# Antibody Fv substitutions against holo-[acyl-carrier-protein] synthase

Target, holo-[acyl-carrier-protein] synthase from Chloroflexota: MLRCGIDMIEHERVAAGIERLGERFLNRFFTPGERTDCEDAPHRLAARLAGKEAVAKALGTGIGDVRWVDIEIRVDNPRKRPTLHLHGNAAKLSTEMGLTQWDISLCHTNEYASAMAVAMGSPLQTP

Starting Fv, with heavy (HC) and light (LC) chains each numbered sequentially: VH: QVQLVQSGAEVKKPGASVKVSCKAFGYTFTDHLIHWVRQAPGQGLEWVGWINPNNGKTNYAQKFQGRVTMTRDTSISTAYMELSRLRSDDTAVYYCARFDIDIIALDIWGQGTMVTVSS VL: DIQMTQSPSSVSASVGDRVTIACRASESSYGLFNWYQQRPGKAPQLLIYAASNLHSGVPSRFSGSGSGTDFTLTINSLQPEDFATYYCQQDDGRIITFGGGTKLEIK

Predicted structure:
């Protein structure tokens, strides 16, 4: 099984959310670790949000029952490579679908952030 | 009870201005944005803009830039929307609505103020 | 600005029927998507926030679903008080946009 998702978002949408809603916006969409990695910078946070949407698309369910904080994208390693960490209902759904390998790539320009998520694995085998 | 109470209906001639008030009850006025939304007779909802009562910052829909001014008086928990250079297609019911920051939605609406622009 | 397409513009139904109303946005709001009910002659009232959460006091026959750009409101077993106009609304972090509305009429 092979799944993918892609998304793109304007930095300004994240910047506007922070300006209007402050900490409640940040905490609704981002984990403490993501906020630390991004230093709350809108262009970096936008890349994480695009990545979360790309993962939701690859799962085929959108965000629905999966919380945005259940899809965590960290850049806290020496090579500055993004790593994907699924929690809660996102992890449960990924396991149920047999998606055992994930990779993610983030990009941004002066105005936009984008992300791509890829997942693969074998369908679950009945015990 | 949490509620928003608006000023009464207005009849105006083209070219005039109108100022609609929206008084808040039962909550801390400065903790929530106030949005303004209008509805022409038989038509849908159209967002006009918002004001932050705490600091007076505003954001207006592009269509209304230059003609709308939103203000507030925190001493009486009241928001205002003033629309200038009125024309007949400004005839509508104008609603104020409270923005609930925790659910990110307009959870409490005023009763509406009918503004009629006719010659 | 985000474009919102709400369909159908009107629907006739009977008490007890199941009705589904759809909205499509030109861009994702990342779940900042709400539904409002407006009864004739009344102000709108919040029905569903964050795509699927029922506002306080809203009957369980109402449900919302959807993600990304495609959202639906479903009313199971219509009641007489449900005959109203329904609006979807998207918040893009800076501005809000309403759908064109769906008038639900008694057949």
């Amino acid at each position: 099984m092979l799944r993918c998702g892609i998304d793109m978002i304007e930095h300004e949408r994240v910047a506007a959310g922070i300006e209007r809603l402050g900490e409640r916006f940040l905490n609704r969409f981002f984990t403490p670790g993501e906020r630390t990695d991004c230093e709350d910078a809108p262009h970096r946070l936008a890349a994480r949000l695009a990545g979360k949407e790309a993962v939701a698309k690859a799962l085929g369910t959108g965000i629905g029952d999966v919380r945005w904080v259940d899809i965590e994208i960290r850049v806290d390693n020496p090579r500055k490579r993004p790593t994907l960490h699924l929690h809660g209902n996102a992890a449960k759904l990924s396991t149920e679908m047999g998606l055992t390998q994930w990779d993610i790539s983030l990009c941004h320009t002066n105005e936009y952030a984008s992300a791509m998520a890829v997942a693969m694995g074998s369908p679950l085998q009945t015990p | 009870q949490v509620q928003l109470v608006q000023s009464g209906a207005e009849v105006k001639k083209p070219g005039a201005s109108v100022k609609v008030s929206c008084k808040a009850f039962g909550y801390t006025f400065t903790d929530h944005l106030i949005h303004w939304v209008r509805q022409a007779p038989g038509q849908g909802l159209e967002w006009v803009g918002w004001i932050n009562p705490n600091n007076g910052k505003t954001n207006y829909a592009q269509k209304f830039q230059g003609r709308v001014t939103m203000t507030r008086d925190t001493s009486i928990s009241t928001a205002y929307m003033e629309l200038s250079r009125l024309r007949s297609d400004d005839t509508a019911v104008y609603y104020c609505a409270r923005f609930d920051i925790d659910i990110i939605a307009l959870d409490i609406w005023g009763q509406g103020t009918m503004v009629t622009v006719s010659s | 600005d985000i474009q919102m397409t709400q369909s159908p513009s009107s629907v006739s139904a009977s008490v007890g029927d199941r009705v589904t109303i759809a909205c499509r946005a030109s861009e994702s709001s990342y779940g900042l998507f709400n539904w409002y009910q407006q009864r004739p002659g009344k102000a709108p009232q919040l029905l569903i926030y964050a795509a699927s959460n029922l506002h306080s006091g809203v009957p369980s026959r109402f449900s919302g679903s959807g993600s990304g750009t495609d959202f639906t409101l479903t009313i199971n077993s219509l009641q007489p008080e449900d005959f109203a106009t329904y609006y979807c609304q998207q918040d893009d972090g800076r501005i809000i946009t309403f759908g064109g509305g769906t008038k639900l009429e008694i057949k």

All structures and binding changes here are computed predictions, not measurements.

## 1. HC F99I, LC L32D and LC R94M

This triple mutant is predicted to bind less strongly than its parent, the starting Fv. In the parent, HC Phe99 lies against target Arg20 and Leu21, LC Leu32 against target Phe29, and LC Arg94 against target Ala16. The mutant cannot be placed reliably, so its contacts are unknown. A carboxylate beside the Phe29 ring may be costly, but no substitution is isolated.

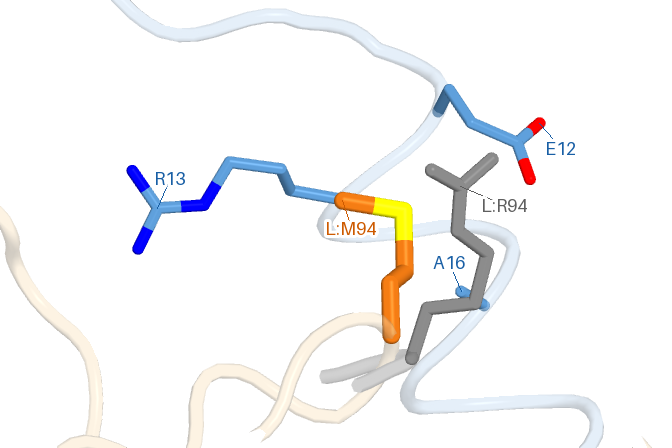
LC R94M laid onto the parent's pose, with the old side chain gray, the new one orange, and target Glu12, Arg13 and Ala16 blue. Each close-up shows one of several predicted models, with close polar atoms joined by dashes; the text goes by what most predictions agree on, which may be fewer bonds.

## 2. HC D102Y

HC D102Y is expected to leave the Fv binding less tightly. Tyrosine cannot keep the salt bridge between HC Asp102 and target Arg24. That is a plausible cause, though the mutant's position is too uncertain to confirm it.

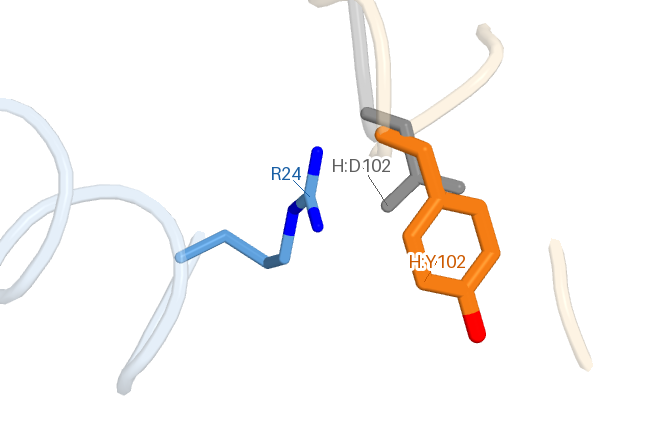
HC D102Y beside target Arg24.

## 3. HC L33R

The short prediction for HC L33R: likely worse binding. HC Leu33 rests against target Arg20. No dependable arrangement emerges for the mutant, but an arginine here would presumably bring two positive charges together.

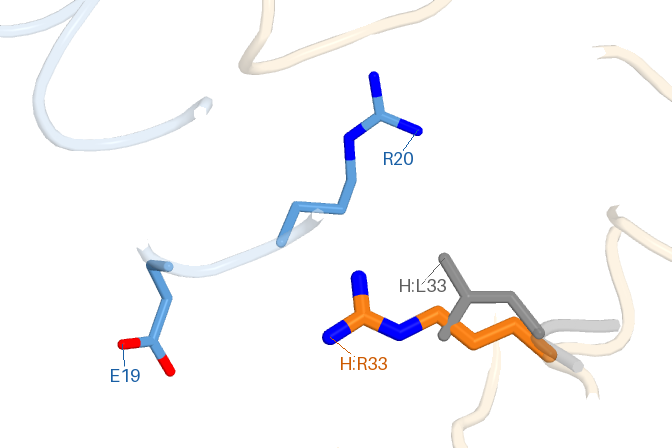
HC L33R with target Glu19 and Arg20.

## 4. LC Y30R and G31N

The computed verdict on LC Y30R with G31N is reduced binding. LC Tyr30, in CDR-L1, nestles among target Asp7, Ile9, Arg13, Leu49, Glu53 and Trp68, with a hydrogen bond to Asp7 and a backbone one to Trp68. LC Gly31 only grazes the target. The mutant's contacts are unresolved, but losing the well-embedded ring seems the likelier cost.

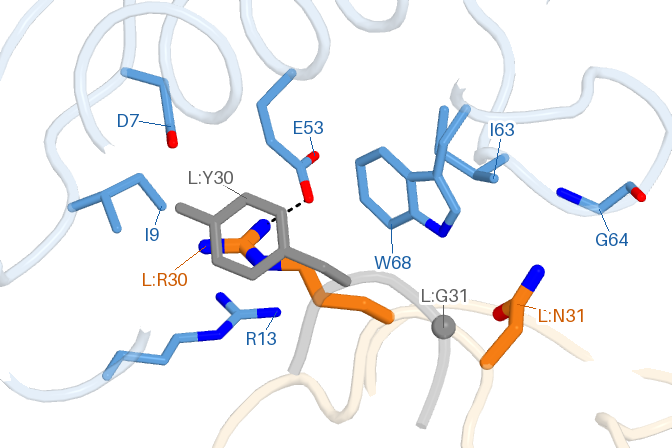
LC Y30R and G31N among target Asp7, Ile9, Arg13, Glu53 and Trp68.

## 5. HC D102S, LC Y30L and LC L32I

Assessed against the target, this mutant is modelled as binding less strongly than the parent. It removes both the charge paired with target Arg24 and the LC Tyr30 ring, and reshapes the side chain next to target Phe29. Without a trustworthy structure, these effects cannot be separated.

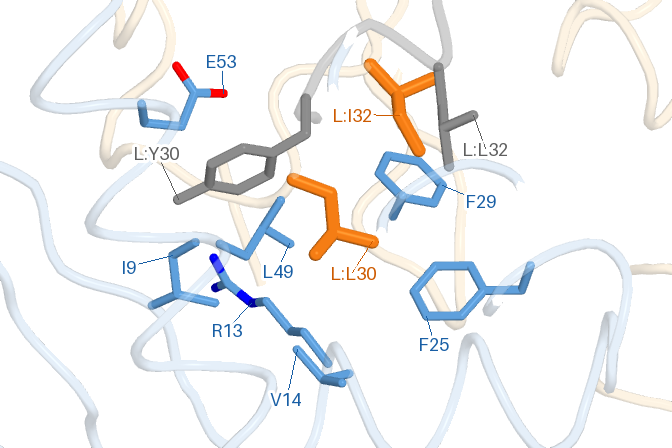
LC Y30L and L32I with target Ile9, Arg13, Phe25, Phe29 and Leu49.

## 6. HC D102Y, HC I103F and LC L32D

Together, these substitutions are predicted to leave the Fv binding far less tightly. The salt bridge to target Arg24 is no longer possible, an acid replaces the leucine beside target Phe29, and a bulky ring replaces HC Ile103, which only brushes target Arg28. The mutant has no settled placement, but the drop exceeds that of HC D102Y alone, suggesting that at least one other substitution adds harm.

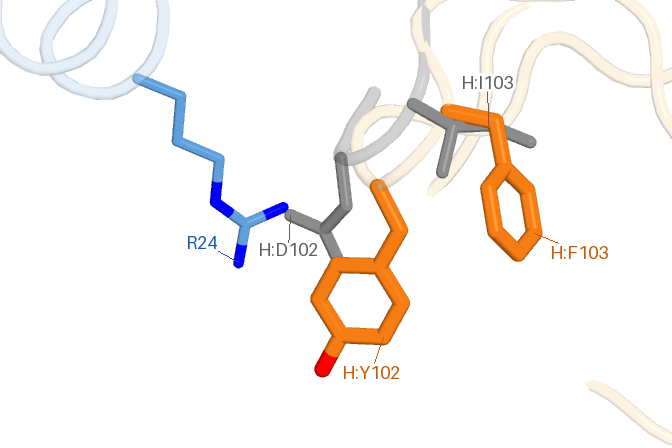
HC D102Y and I103F laid onto the parent's pose near target Arg24.

## 7. LC Y30A and G31S

In brief, the forecast for LC Y30A with G31S is worse binding. Alanine has neither the reach nor the hydroxyl of LC Tyr30, so it probably leaves the site around target Asp7 and Ile9 unfilled. The mutant's geometry is uncertain, and LC G31S may contribute.

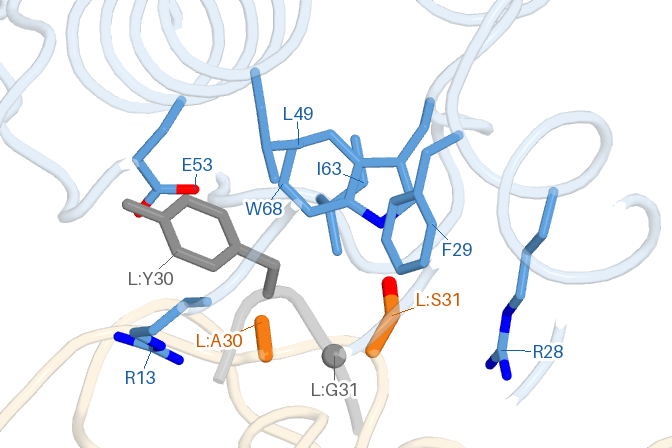
LC Y30A and G31S laid onto the parent's pose, with target Arg13, Leu49, Glu53 and Trp68.

## 8. HC W50E, LC S29W and LC A50Q

The modelled verdict on this trio is essentially unchanged binding. HC Glu50 keeps the tryptophan's contact with target Arg20 and adds a salt bridge to it. LC Trp29 covers target Ile9 and Arg13, where serine hardly reaches Arg13, and LC position 50 stays peripheral. However, HC Leu33 loses contact with target Arg20, and LC Ser28 loses its backbone hydrogen bond to target Arg13. Gains and losses may cancel.

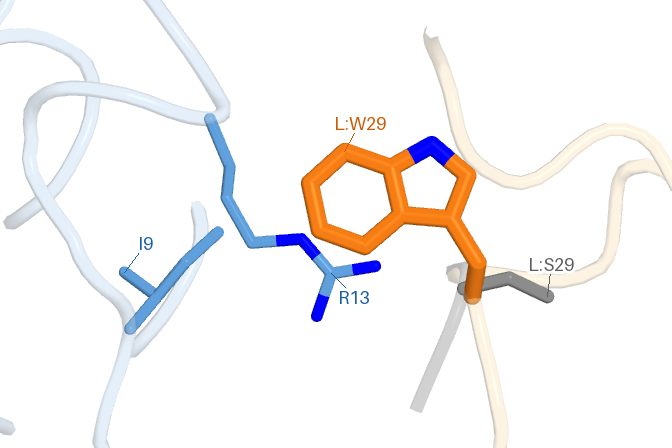
LC S29W with target Ile9 and Arg13.

## 9. LC R94K

The LC R94K mutant is predicted to bind about as strongly as the parent. Arginine at this CDR-L3 position touches target Ala16. Lysine also reaches target Glu12 and Arg13 and forms a salt bridge with Glu10. Either positive side chain appears to suit this acidic neighbourhood, and the extra contacts bring no clear gain.

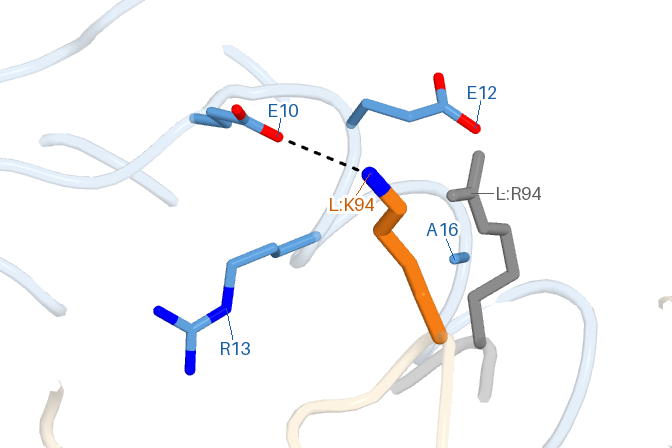
LC R94K with target Glu10, Glu12, Arg13 and Ala16.

## 10. HC I103A, HC I104F and LC S28R

These substitutions are expected to leave the Fv binding about as tightly. HC Phe104 meets target Arg20, Leu21 and Phe29, where isoleucine meets Leu21 and Arg28, while HC Ala103 makes no lasting contact. LC Arg28 pairs with target Asp7 but sits near the like charge of target Lys57.

Elsewhere, HC Asp31 gains a backbone hydrogen bond to target Arg24, but HC Asp102 loses its salt bridge there, and LC Tyr30 loses its hydrogen bond to target Asp7 and its contact with Leu49. The trade looks even, and the starting Fv remains the parent.

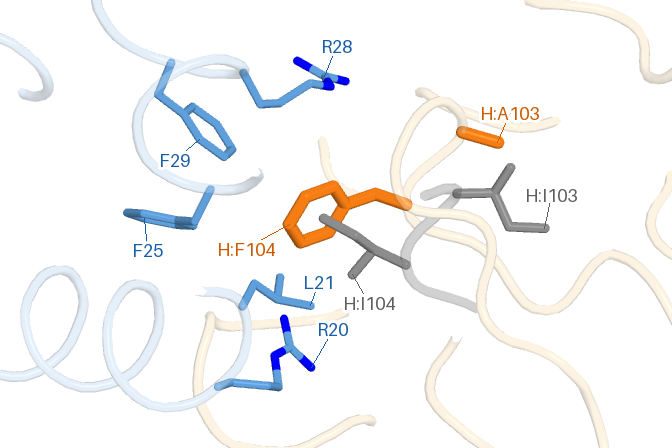
HC I104F and I103A with target Arg20, Leu21, Phe25, Arg28 and Phe29.

## 11. HC I101L and LC F33V

The short prediction for HC I101L with LC F33V: likely no change. HC Leu101 sits against target Leu21 and Arg24 just as isoleucine does, consistent with their similar size and chemistry. LC position 33 has no persistent target contact either way. A new hydrogen bond from LC Ser28 to target Glu53 brings no evident benefit.

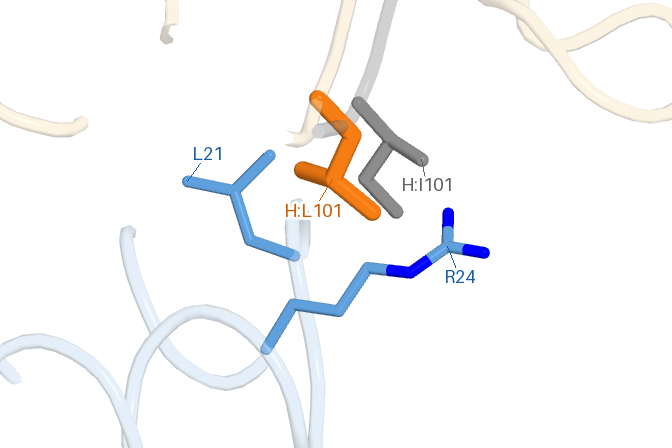
HC I101L with target Leu21 and Arg24.

## 12. LC D92F

The computed verdict on LC D92F is greatly improved binding. LC Asp92, in CDR-L3, offers only a backbone hydrogen bond to target Arg13. Phenylalanine presses against target Ile9, Arg13, Phe25, Phe29 and Leu49. This patch is mostly hydrophobic, so burying a ring in place of a charge probably explains the gain.

Nearby, LC Ser28 gains a hydrogen bond to target Glu53, LC Asp91 a backbone hydrogen bond to target Arg20, and LC Arg94 a salt bridge with target Glu12. This mutant becomes the parent.

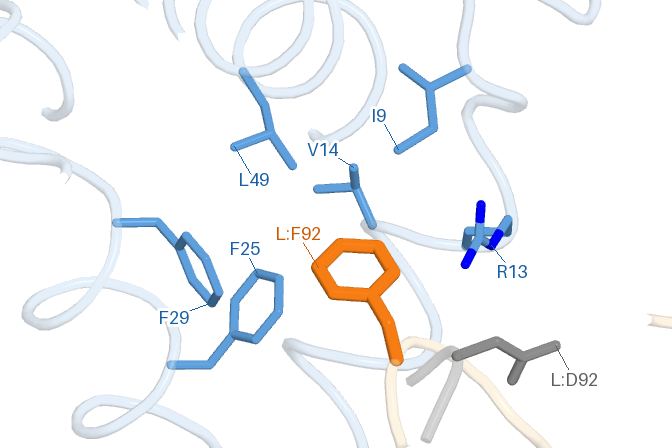
LC D92F among target Ile9, Arg13, Val14, Phe25, Phe29 and Leu49.

## 13. HC D102Y

Made on the new parent, HC D102Y is predicted to bind less strongly. Both side chains lie along target Arg24, but tyrosine makes a hydrogen bond where aspartate makes a salt bridge. The neutral interaction seems a poor replacement for the charge pair.

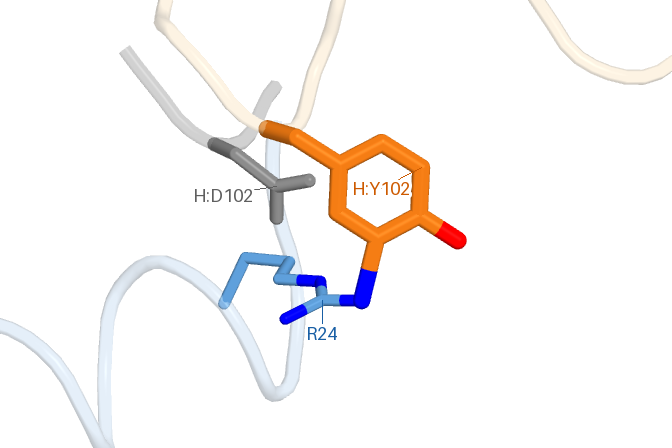
HC D102Y next to target Arg24.

## 14. HC I101T and LC S52R

HC I101T with LC S52R is expected to leave the Fv binding more tightly. HC Thr101 keeps the contact with target Leu21, and HC Phe99 regains one with target Arg20. In CDR-L2, LC Arg52 forms a salt bridge with target Asp65, whereas serine has no stable partner. That bridge is a plausible source of the gain, though neither substitution is tested alone. Both are carried forward.

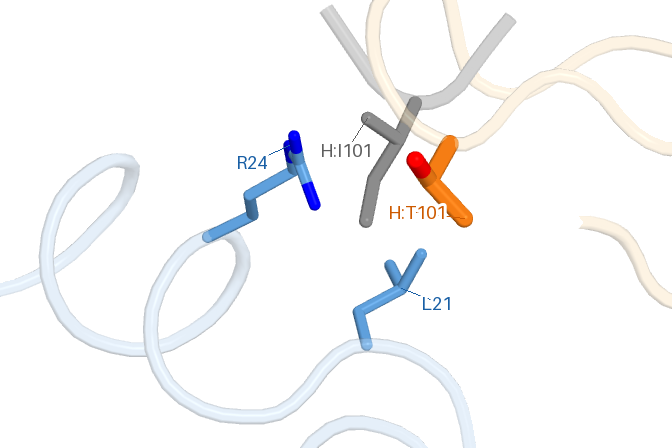
HC I101T with target Leu21 and Arg24.

## 15. HC D102Y, HC I104F and LC G93F

In brief, the forecast for these three substitutions is better binding. LC Gly93 merely skims the target, whereas Phe93 fits against target Arg13, Phe25, Phe29 and Leu49 and makes a backbone hydrogen bond to Arg20. HC Phe104 keeps target Leu21 and Arg28 and adds Phe25. HC Tyr102 again exchanges the salt bridge to target Arg24 for a hydrogen bond and packing.

Among the losses, LC Phe92 leaves target Ile9 and HC Lys57 parts from target Glu19. Added aromatic burial may outweigh these costs. Since HC D102Y alone is unfavourable on earlier parents, it may simply be riding along. All three pass into the new parent.

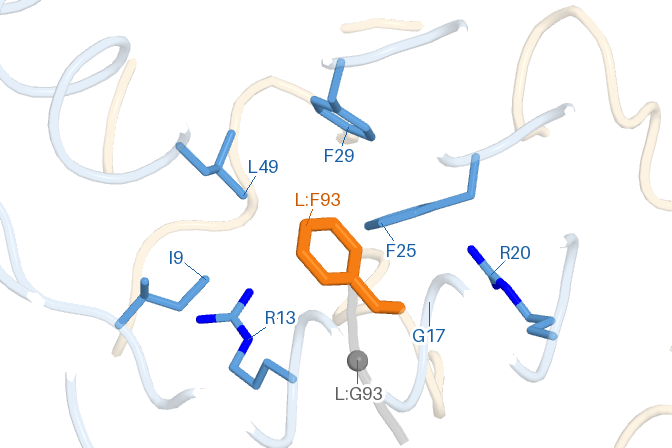
LC G93F among target Arg13, Arg20, Phe25, Phe29 and Leu49.

## 16. HC W50S

The modelled verdict on HC W50S is roughly unchanged binding. Serine gives up the tryptophan's contact with target Arg20, while HC Lys57 recovers its salt bridge with target Glu19. Either the ring contributes little or the bridge compensates. The parent is retained.

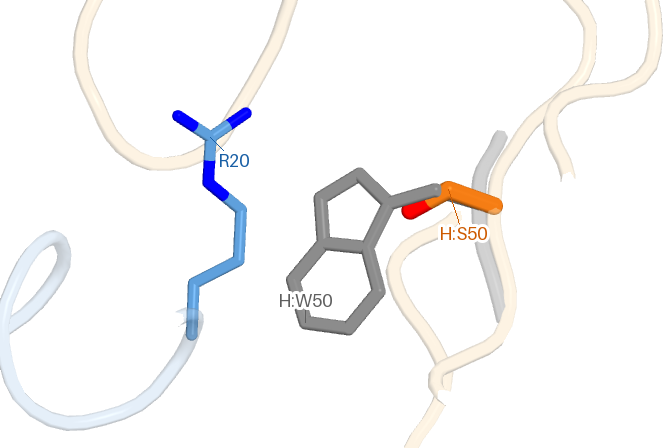
HC W50S beside target Arg20.

## Final design

Mutant 15 is the best overall, with a confidently modelled interface and far better predicted binding than the start. It carries HC I101T, D102Y and I104F, and LC S52R, D92F and G93F.

Final sequence: VH: QVQLVQSGAEVKKPGASVKVSCKAFGYTFTDHLIHWVRQAPGQGLEWVGWINPNNGKTNYAQKFQGRVTMTRDTSISTAYMELSRLRSDDTAVYYCARFDTYIFALDIWGQGTMVTVSS VL: DIQMTQSPSSVSASVGDRVTIACRASESSYGLFNWYQQRPGKAPQLLIYAARNLHSGVPSRFSGSGSGTDFTLTINSLQPEDFATYYCQQDFFRIITFGGGTKLEIK

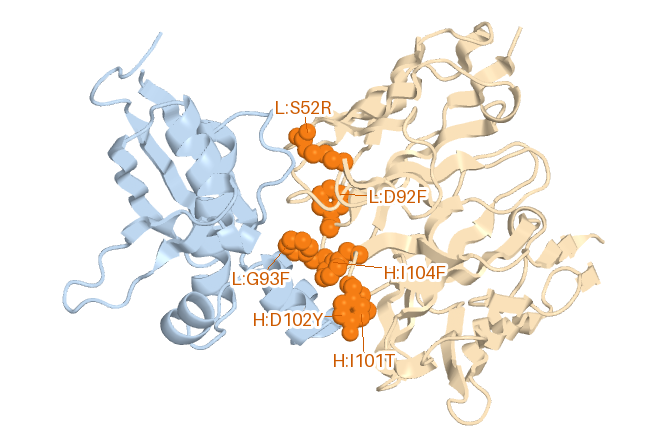
The final complex, with the target pale blue, the Fv pale orange and side chains that differ from the start as orange spheres.

## What this target wants

The predictions chiefly favor an aromatic side chain from CDR-L3 on the hydrophobic patch around target Phe25, Phe29 and Leu49. LC D92F is the only gain traced to a single substitution. In the final model, LC Phe93 occupies that patch and LC Phe92 is no longer a main contact, so covering the patch may matter more than which position does it.

They also favor keeping LC Tyr30, with its broad packing and hydrogen bond to target Asp7. Every mutant replacing it fares worse, although each carries other substitutions.

Along target Arg20 and Leu21, the preferred design uses uncharged, mostly hydrophobic side chains at HC 33, 99, 101 and 104. Complementary charges lie around them: LC Asp91 with target Arg20, LC Glu27 with target Arg13, and LC Arg94 with target Glu12. The role of LC Arg52 is less certain, as it ends up against target Gly64 without its salt bridge. HC 50 appears tolerant.

The predictions disfavor arginine at HC 33, tyrosine as a lone replacement for HC Asp102 and, more tentatively, an acid at LC 32 beside target Phe29. New contacts that displace existing ones often yield no net predicted gain.